An arginine on one of the target's helices stood out at this site: in the starting model, the binder met its charged tip with acidic residues and covered its stem with nonpolar ones. The target was an S23 ribosomal protein from Bacteroidota, or possibly one domain of it, and the binder was an 89-residue helical minibinder. All structures and changes in binding described here were computed, and none was measured.

Target sequence: MQNYKDLIVWQKSHLLILDIYRIARKFPKEEQYILTSQLKRACLSVVLNIVEGCGKYTDADTANFFQTSLGSIQETEYCLLLSKELEYINTEEYTQLEKSTGAIKGMLIALIKRIRDRSN

Starting binder: MTEEEKKARSQELIQGLEDLIKAIDDVEDMDELGDIYADAQFALEELYEIASPEDLQAGKERARDLFEEGDEWLDEHGDEYLERRRRRR

Structure prediction before any mutation:
């Protein structure tokens, strides 16, 4: 099984988490257990499901974990959109994060499809 | 697979990664970029299984270059793609 640190999708997701944690430091304290918590939990789930999928012996199990990661990246996208509309992050910050989440989402979709086609 | 067959396949996979890096120049959207990343990932997966340490390292270097080219594409064209999505309504 390949080391997850060698996965492109992991590398991009890891950088996304670092960026999200950095920007979340400035969120209002009132969001600490609400939006800030949900955003961090969602983006962490993206990476943890990729890592767990890499440890699986069957393609079906790997694809299922990547599918869960795909759901988590979509949740992350919503939390970022909300953060932008509440003005916790500016448009430039949001656009850069949107590029990152979009790229990760596209890659997960493509990976899941190929893994499932390979396994029939 | 014989060691000779593994070496030939590894070189083919490394060349494929180089071709994917060049293909980024023609990417039109993030879904196409995602396809390139997925193809690169599958090439690395096979290299991990069969390649010598030298060839595996070469594959990893190509994947890093691909990562950087994809980030460059996002910096240059990501805004245009996101803008088109917003206007679609």
């Amino acid at each position: 099984m390949q080391n997850y640190k060698d996965l492109i999708v992991w590398q991009k997701s890891h950088l996304l988490i670092l960026d999200i944690y950095r920007i979340a430091r400035k969120f209002p304290k009132e969001e600490q257990y609400i939006l800030t918590s949900q955003l961090k939990r969602a983006c962490l789930s993206v990476v943890l499901n990729i890592v767990e999928g890499c440890g699986k012996y069957t393609d079906a199990d790997t694809a299922n974990f990547f599918q869960t990661s795909l759901g988590s990246i979509q949740e992350t996208e919503y939390c970022l959109l909300l953060s932008k509309e509440l003005e916790y992050i500016n448009t430039e910050e949001y656009t850069q994060l949107e590029k990152s989440t979009g790229a990760i989402k596209g890659m997960l979709i493509a990976l899941i499809k190929r893994i499932r086609d390979r396994s029939n | 697979m014989t060691e000779e067959e593994k070496k030939a396949r590894s070189q083919e996979l490394i060349q494929g990664l180089e071709d994917l890096i060049k293909a980024i120049d023609d990417v039109e959207d993030m879904d196409e970029l995602g396809d390139i990343y997925a193809d690169a990932q599958f090439a690395l997966e096979e290299l991990y299984e069969i390649a010598s340490p030298e060839d595996l390292q070469a594959g990893k270097e190509r994947a890093r270059d691909l990562f950087e080219e994809g980030d460059e594409w996002l910096d240059e064209h990501g805004d245009e793609y996101l803008e088109r999505r917003r206007r679609r309504r």

That arginine was R114. The binder's second helix lay across it and the target's L111, I8 and M107, while the third helix ran past the target's K12, K99 and E98. Each mutant was compared with the parent sequence, meaning the best design up to that point.

## Mutant 1: D39E

D39E made the modelled interaction weaker. On the binder's second helix, D39 had formed a salt bridge with the target's R114, and with glutamate there the complex could not be placed reliably. Since the charge was unchanged, the extra methylene probably mattered.

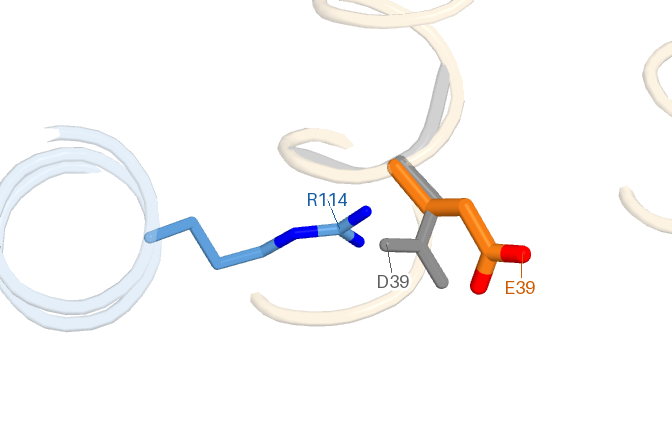
Binder edit D39E beside target R114, with the old side chain gray, the new one orange and target residues blue. Throughout, dashed lines are the polar contacts of just the one model drawn; the text follows the consensus of the predictions, so the two can differ.

## Mutant 2: S52Y

With S52Y, predicted affinity was higher, and the edit entered the parent sequence. Position 52 sat in a binder loop, where neither serine nor tyrosine touched the target consistently. The contacts did not explain the gain.

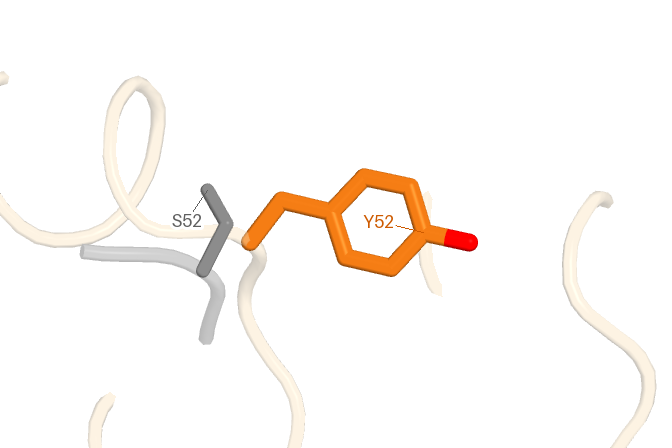
Binder edit S52Y, with no target residue near enough to draw.

## Mutant 3: Q41M and L74F

Q41M with L74F left the modelled interaction much weaker. The binder's Q41 had hydrogen-bonded to the target's Q2 and I8 backbone while resting against L7 and L111. On the third helix, L74 had lain against target A103 and made a backbone hydrogen bond to K99. No dependable pose emerged. Methionine lacks glutamine's amide and phenylalanine needs more room than leucine, so either edit could have been responsible.

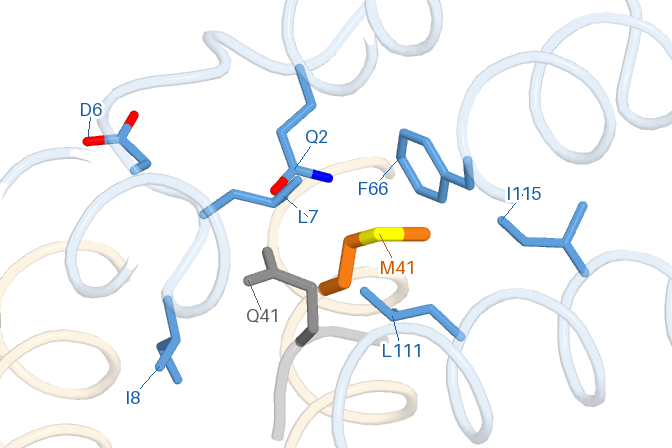
Binder edit Q41M among target residues including Q2, L7, I8 and L111.

## Mutant 4: F42Q and D79S

The pair F42Q and D79S lowered predicted affinity. The binder's F42 had covered the target's L111, I115, R114 and R118, whereas glutamine reached only R114. On the third helix, serine gave up D79's salt bridge to target K99 and merely grazed K99 and T95. Nonpolar cover and a charge pair were lost together, so this mutant could not separate their costs.

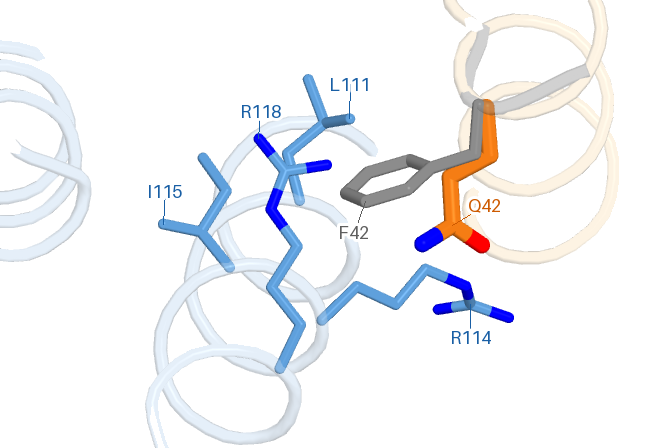
Binder edit F42Q with target L111, R114, I115 and R118.

## Mutant 5: Q41N

Q41N alone weakened the modelled interaction. Asparagine lay against the target's I8 and kept the hydrogen bond to its backbone, but lost glutamine's contacts with Q2, L7 and L111. In this parent sequence, the shorter side chain seemed unable to span the same stretch of target.

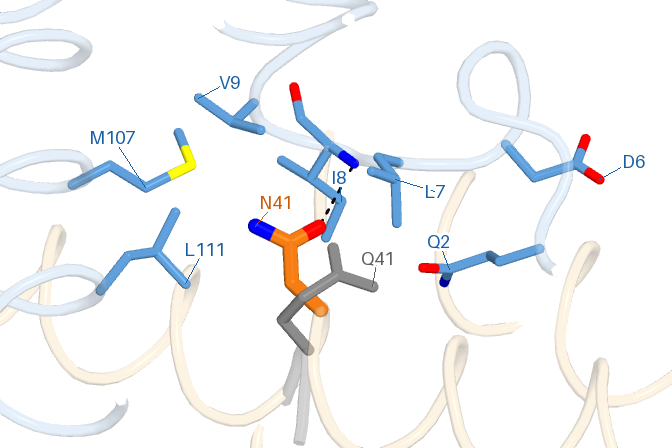
Binder edit Q41N near target Q2, L7, I8, V9 and L111.

## Mutant 6: L66Y and D75L

For L66Y with D75L, predicted affinity was far lower. Both sat on the binder's third helix, L66 only brushing the target's I8, and D75 its Q96 and K99. The mutant had no trustworthy pose. Such faint contacts hardly accounted for the loss, and a disturbance within the binder was one possibility.

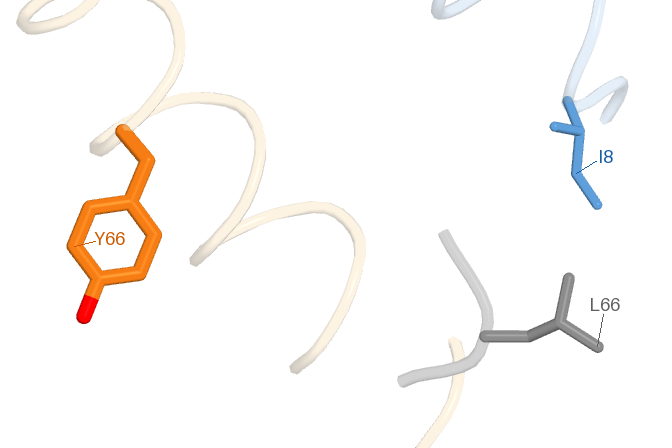
Binder edit L66Y near target I8, with the mutant superimposed on the parent's pose.

## Mutant 7: F42M and E45D

F42M and E45D together strengthened the modelled interaction, and both were carried forward. The binder's M42 lay along the target's R114 and R118, though without phenylalanine's contacts to L111 and I115. About a turn further along the second helix, D45 kept the salt bridge to target R118 and added a hydrogen bond to Q2. A flexible methionine can fit well against arginine stems, but neither edit could be credited separately.

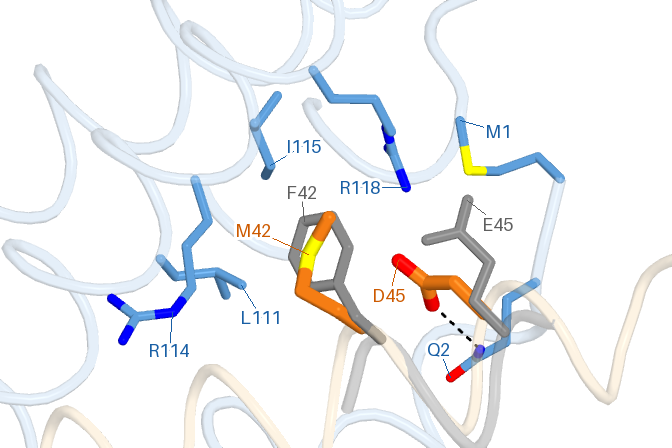
Binder edits F42M and E45D with target residues including Q2, R114 and R118.

## Mutant 8: Y37P and D79F

Predicted affinity fell steeply with Y37P and D79F. The binder's Y37 had rested on the target's I8, M107 and K12, also hydrogen-bonding to the lysine; proline kept only I8 and M107. F79 traded the salt bridge to target K99 for contact with T95. Elsewhere, binder M30 left K99 and D35 settled against R114. Proline lacks the backbone NH that a helix needs, so distortion of the second helix was a plausible contributor.

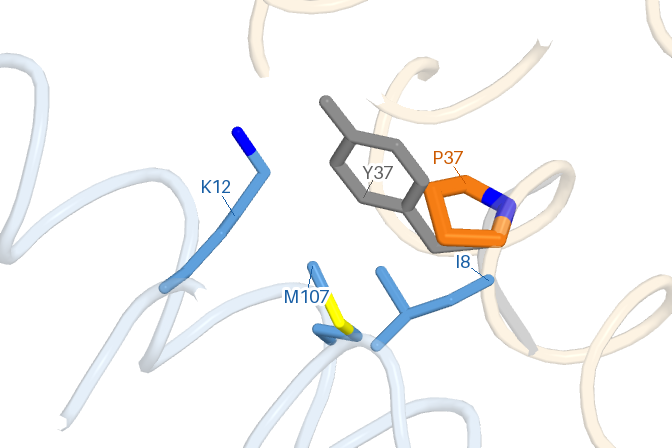
Binder edit Y37P with target I8, K12 and M107.

## Mutant 9: D35E and F67A

Combining D35E with F67A raised predicted affinity, giving a new parent sequence. The binder's E35 preserved the salt bridge to target R114. On the third helix, F67 had leaned on the target's Q11, K12 and L15, while alanine just skimmed I8 and K12. Binder L74 also lost contact with target A103. The contacts offered no clear reason for the gain, but the ring at 67 was evidently dispensable here.

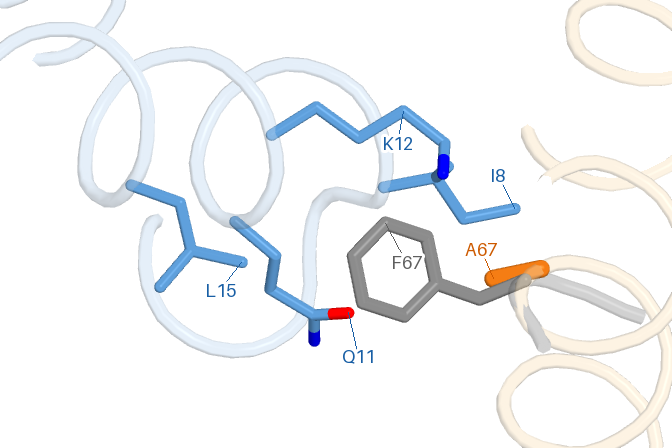
Binder edit F67A with target I8, Q11, K12 and L15.

## Mutant 10: D79A

D79A left predicted affinity essentially unchanged, and the parent sequence was retained. Alanine lost the salt bridge to the target's K99, while binder L74 regained target A103. That bridge seemed to contribute little, as is common for charge pairs accessible to water. In hindsight, this cast suspicion on F42Q and Y37P in the earlier pairs, without proving either responsible.

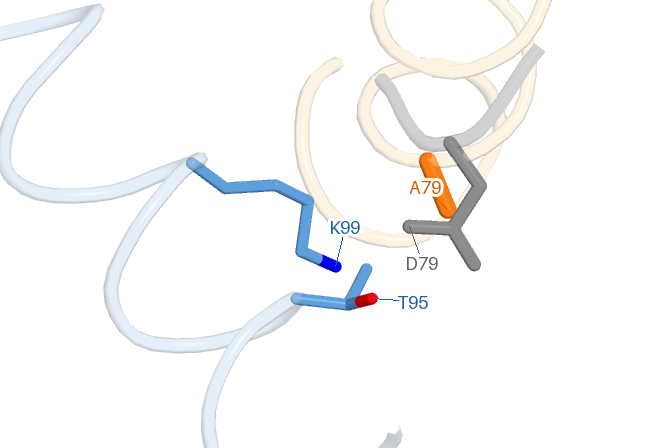
Binder edit D79A with target T95 and K99.

## Mutant 11: Y37L and G78E

The modelled interaction was weaker with Y37L and G78E. Like proline, leucine at binder position 37 touched the target's I8 and M107 but missed K12. Binder G78 had sat just within reach of target K99, and the glutamate replacing it hydrogen-bonded to Q96. Meanwhile the binder's L74, D79 and L82 all lost their hold on K99. The new side chain may have displaced the third helix, though losing the aromatic ring could also have mattered.

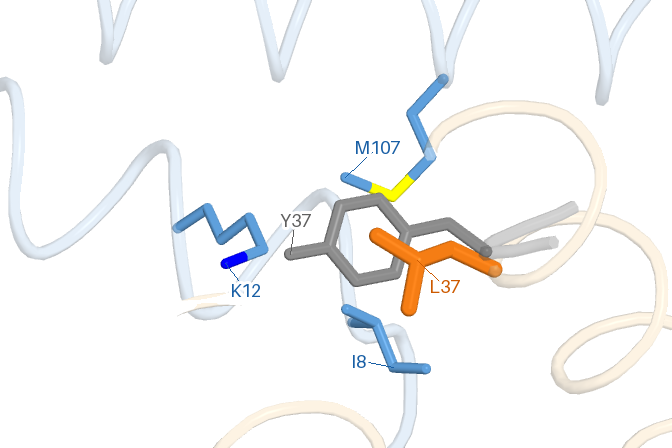
Binder edit Y37L with target I8, K12 and M107.

## Mutant 12: M30F and Q41N

M30F with Q41N made no appreciable difference to predicted affinity and was not kept. On the binder's second helix, F30 touched the target's K99 and G102, where methionine had touched G102 and A103. N41 kept L7 and the hydrogen bond to the I8 backbone, exchanging L111 for contact with I8. Binder R85 gained a salt bridge to target E98, and Y37 lost its hydrogen bond to K12. By now Q41 no longer bonded to target Q2, so shortening it perhaps cost less, although F30 might have compensated.

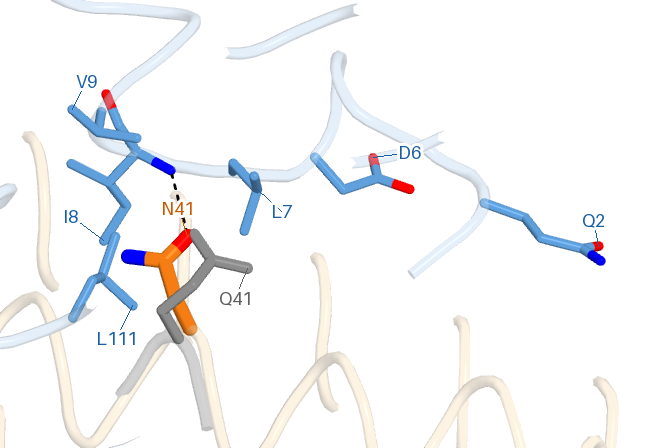
Binder edit Q41N among target residues including L7, I8, V9 and L111.

## Mutant 13: M42H and L82Y

M42H plus L82Y weakened the modelled interaction drastically. The binder's M42 had lain against the target's R114, I115 and R118, and L82, late in the third helix, against E98 and K99. The mutant found no convincing placement. Histidine, like glutamine earlier, put polar atoms over a patch that seemed to prefer nonpolar ones, but the bulkier tyrosine could equally have interfered.

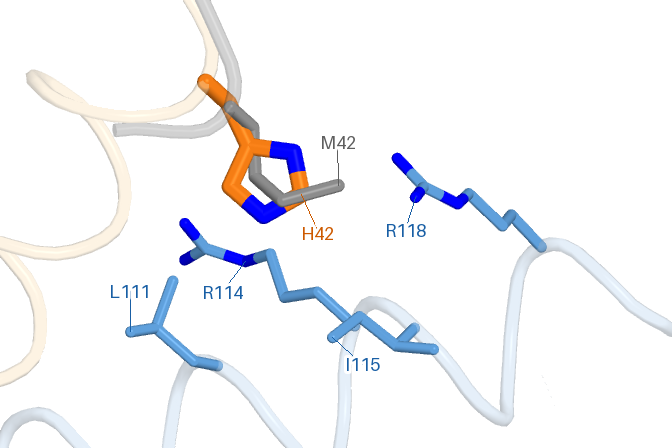
Binder edit M42H with target L111, R114, I115 and R118.

## Mutant 14: L66A

With L66A alone, predicted affinity was much lower. The binder's leucine had made only glancing contact with the target's I8, yet the alanine mutant could not be positioned with any certainty. Taken with the earlier mutant containing L66Y, this suggested that leucine's size and shape support the binder's own helical packing, holding other residues where the target needs them.

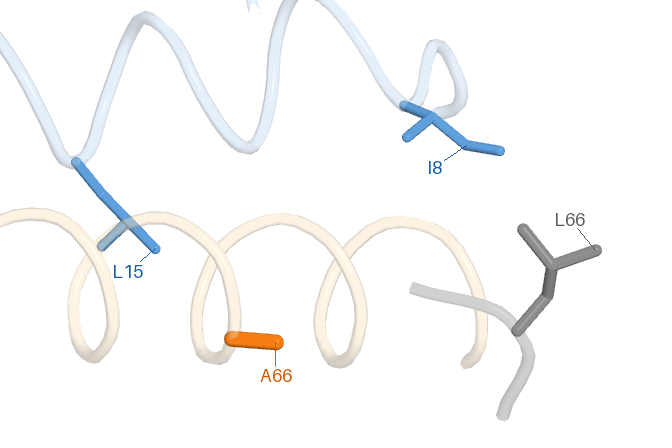
Binder edit L66A near target I8 and L15, with the mutant overlaid on the parent's pose.

## Mutant 15: E35D and D79S

After E35D and D79S, the modelled interaction was about as strong as before, so the parent sequence stood. The binder's D35 kept the salt bridge to target R114 and also nestled against it. S79 replaced the bridge to target K99 with a hydrogen bond, and binder L74 touched target A103 again. Either acid appeared adequate at 35, hinting that F67A had mattered more in mutant 9.

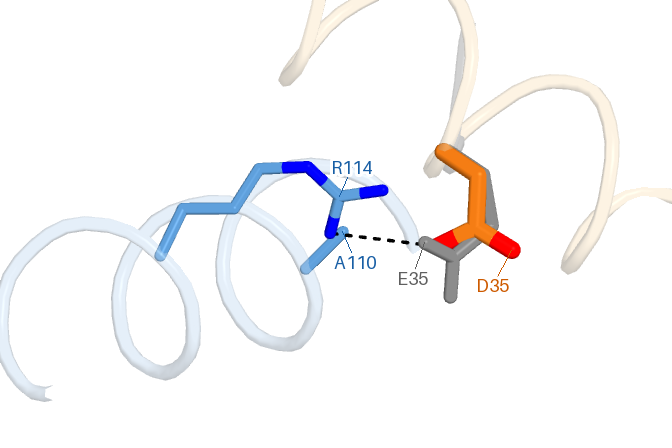
Binder edit E35D with target A110 and R114.

## Mutant 16: E35Q and D79N

Predicted affinity held level with E35Q and D79N, and neither was adopted. Both binder acids became neutral amides: Q35 scarcely reached the target's A110 and R114, while N79 hydrogen-bonded to K99. Binder R85 picked up a salt bridge to target E98. Unless that made up the difference, neither charge was needed.

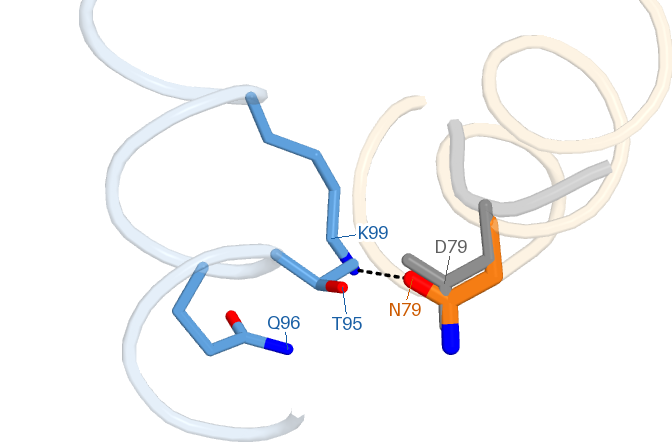
Binder edit D79N with target T95, Q96 and K99.

## Mutant 17: E35Y and Y48S

E35Y with Y48S brought no real change in the modelled interaction, and the parent sequence stayed. The binder's Y35 swapped the salt bridge for a resting place on the target's A110, K113 and R114. At the second helix's far end, serine lost most of Y48's contact with target Q2. Binder A38 left target R114, and L74 regained A103. Both edited positions may have been permissive, or a gain may have offset a loss.

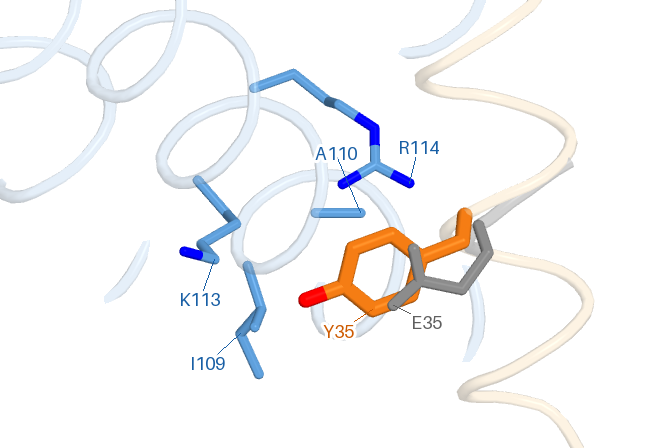
Binder edit E35Y with target I109, A110, K113 and R114.

## Mutant 18: Y37W and Q41N

Y37W together with Q41N gave higher predicted affinity, and both were kept. The binder's W37 covered the target's I8, K12 and M107 without tyrosine's hydrogen bond. N41 left L111, lay against L7 and I8, and hydrogen-bonded to the backbone of both I8 and V9. Nearby, binder M42 reached target L111, L44 met D6, and D45 bonded to the Q2 backbone. Since Q41N had not helped earlier, the broader ring may have seated the helix in a way that suited asparagine, though Y37W was never tried alone.

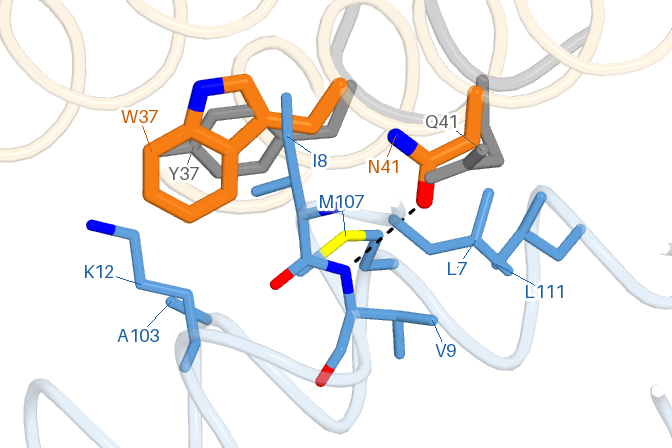
Binder edits Q41N and Y37W with target residues including I8, V9, K12 and M107.

## The final design and the site

Mutant 18 was the best design overall, with a confidently modelled interface and far higher predicted affinity than the start. It carried D35E, Y37W, Q41N, F42M, E45D, S52Y and F67A.

Final binder: MTEEEKKARSQELIQGLEDLIKAIDDVEDMDELGEIWADANMALDELYEIAYPEDLQAGKERARDLAEEGDEWLDEHGDEYLERRRRRR

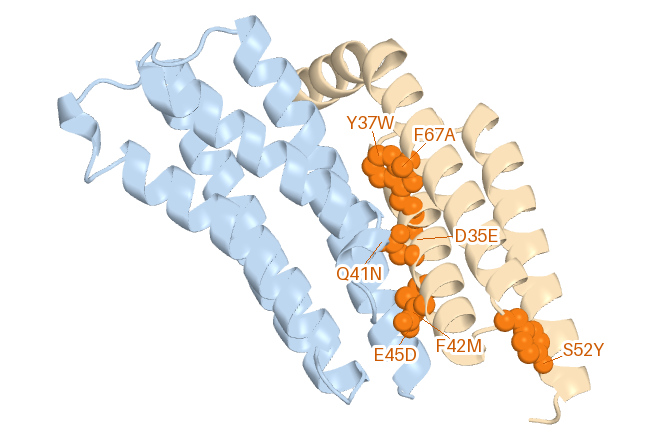
The whole final complex, with the target pale blue, the binder pale orange and side chains that differ from the start as orange spheres.

The predictions favored an interface carried mainly by the binder's second helix. They preferred a large aromatic at 37 over the target's I8, K12 and M107, and an amide at 41 to bond with the backbone around I8, with asparagine improving the design only alongside tryptophan. Position 42 suited a nonpolar side chain against the target's L111, I115 and the stems of R114 and R118. Aspartate was favored at 39, facing target R114, and served well at 45, facing R118.

Elsewhere on the binder, the predictions favored leucine at 66, tolerated alanine at 67, and preferred tyrosine at 52 for reasons the contacts did not reveal. The charges at 35 and 79 appeared optional. The clearest edits to avoid were lengthening D39 and shrinking L66. On the less certain evidence of paired edits, the predictions also disfavored proline or leucine at 37, methionine at 41, polar residues at 42, and added bulk at 74, 78 or 82, where the third helix passed the target's K99.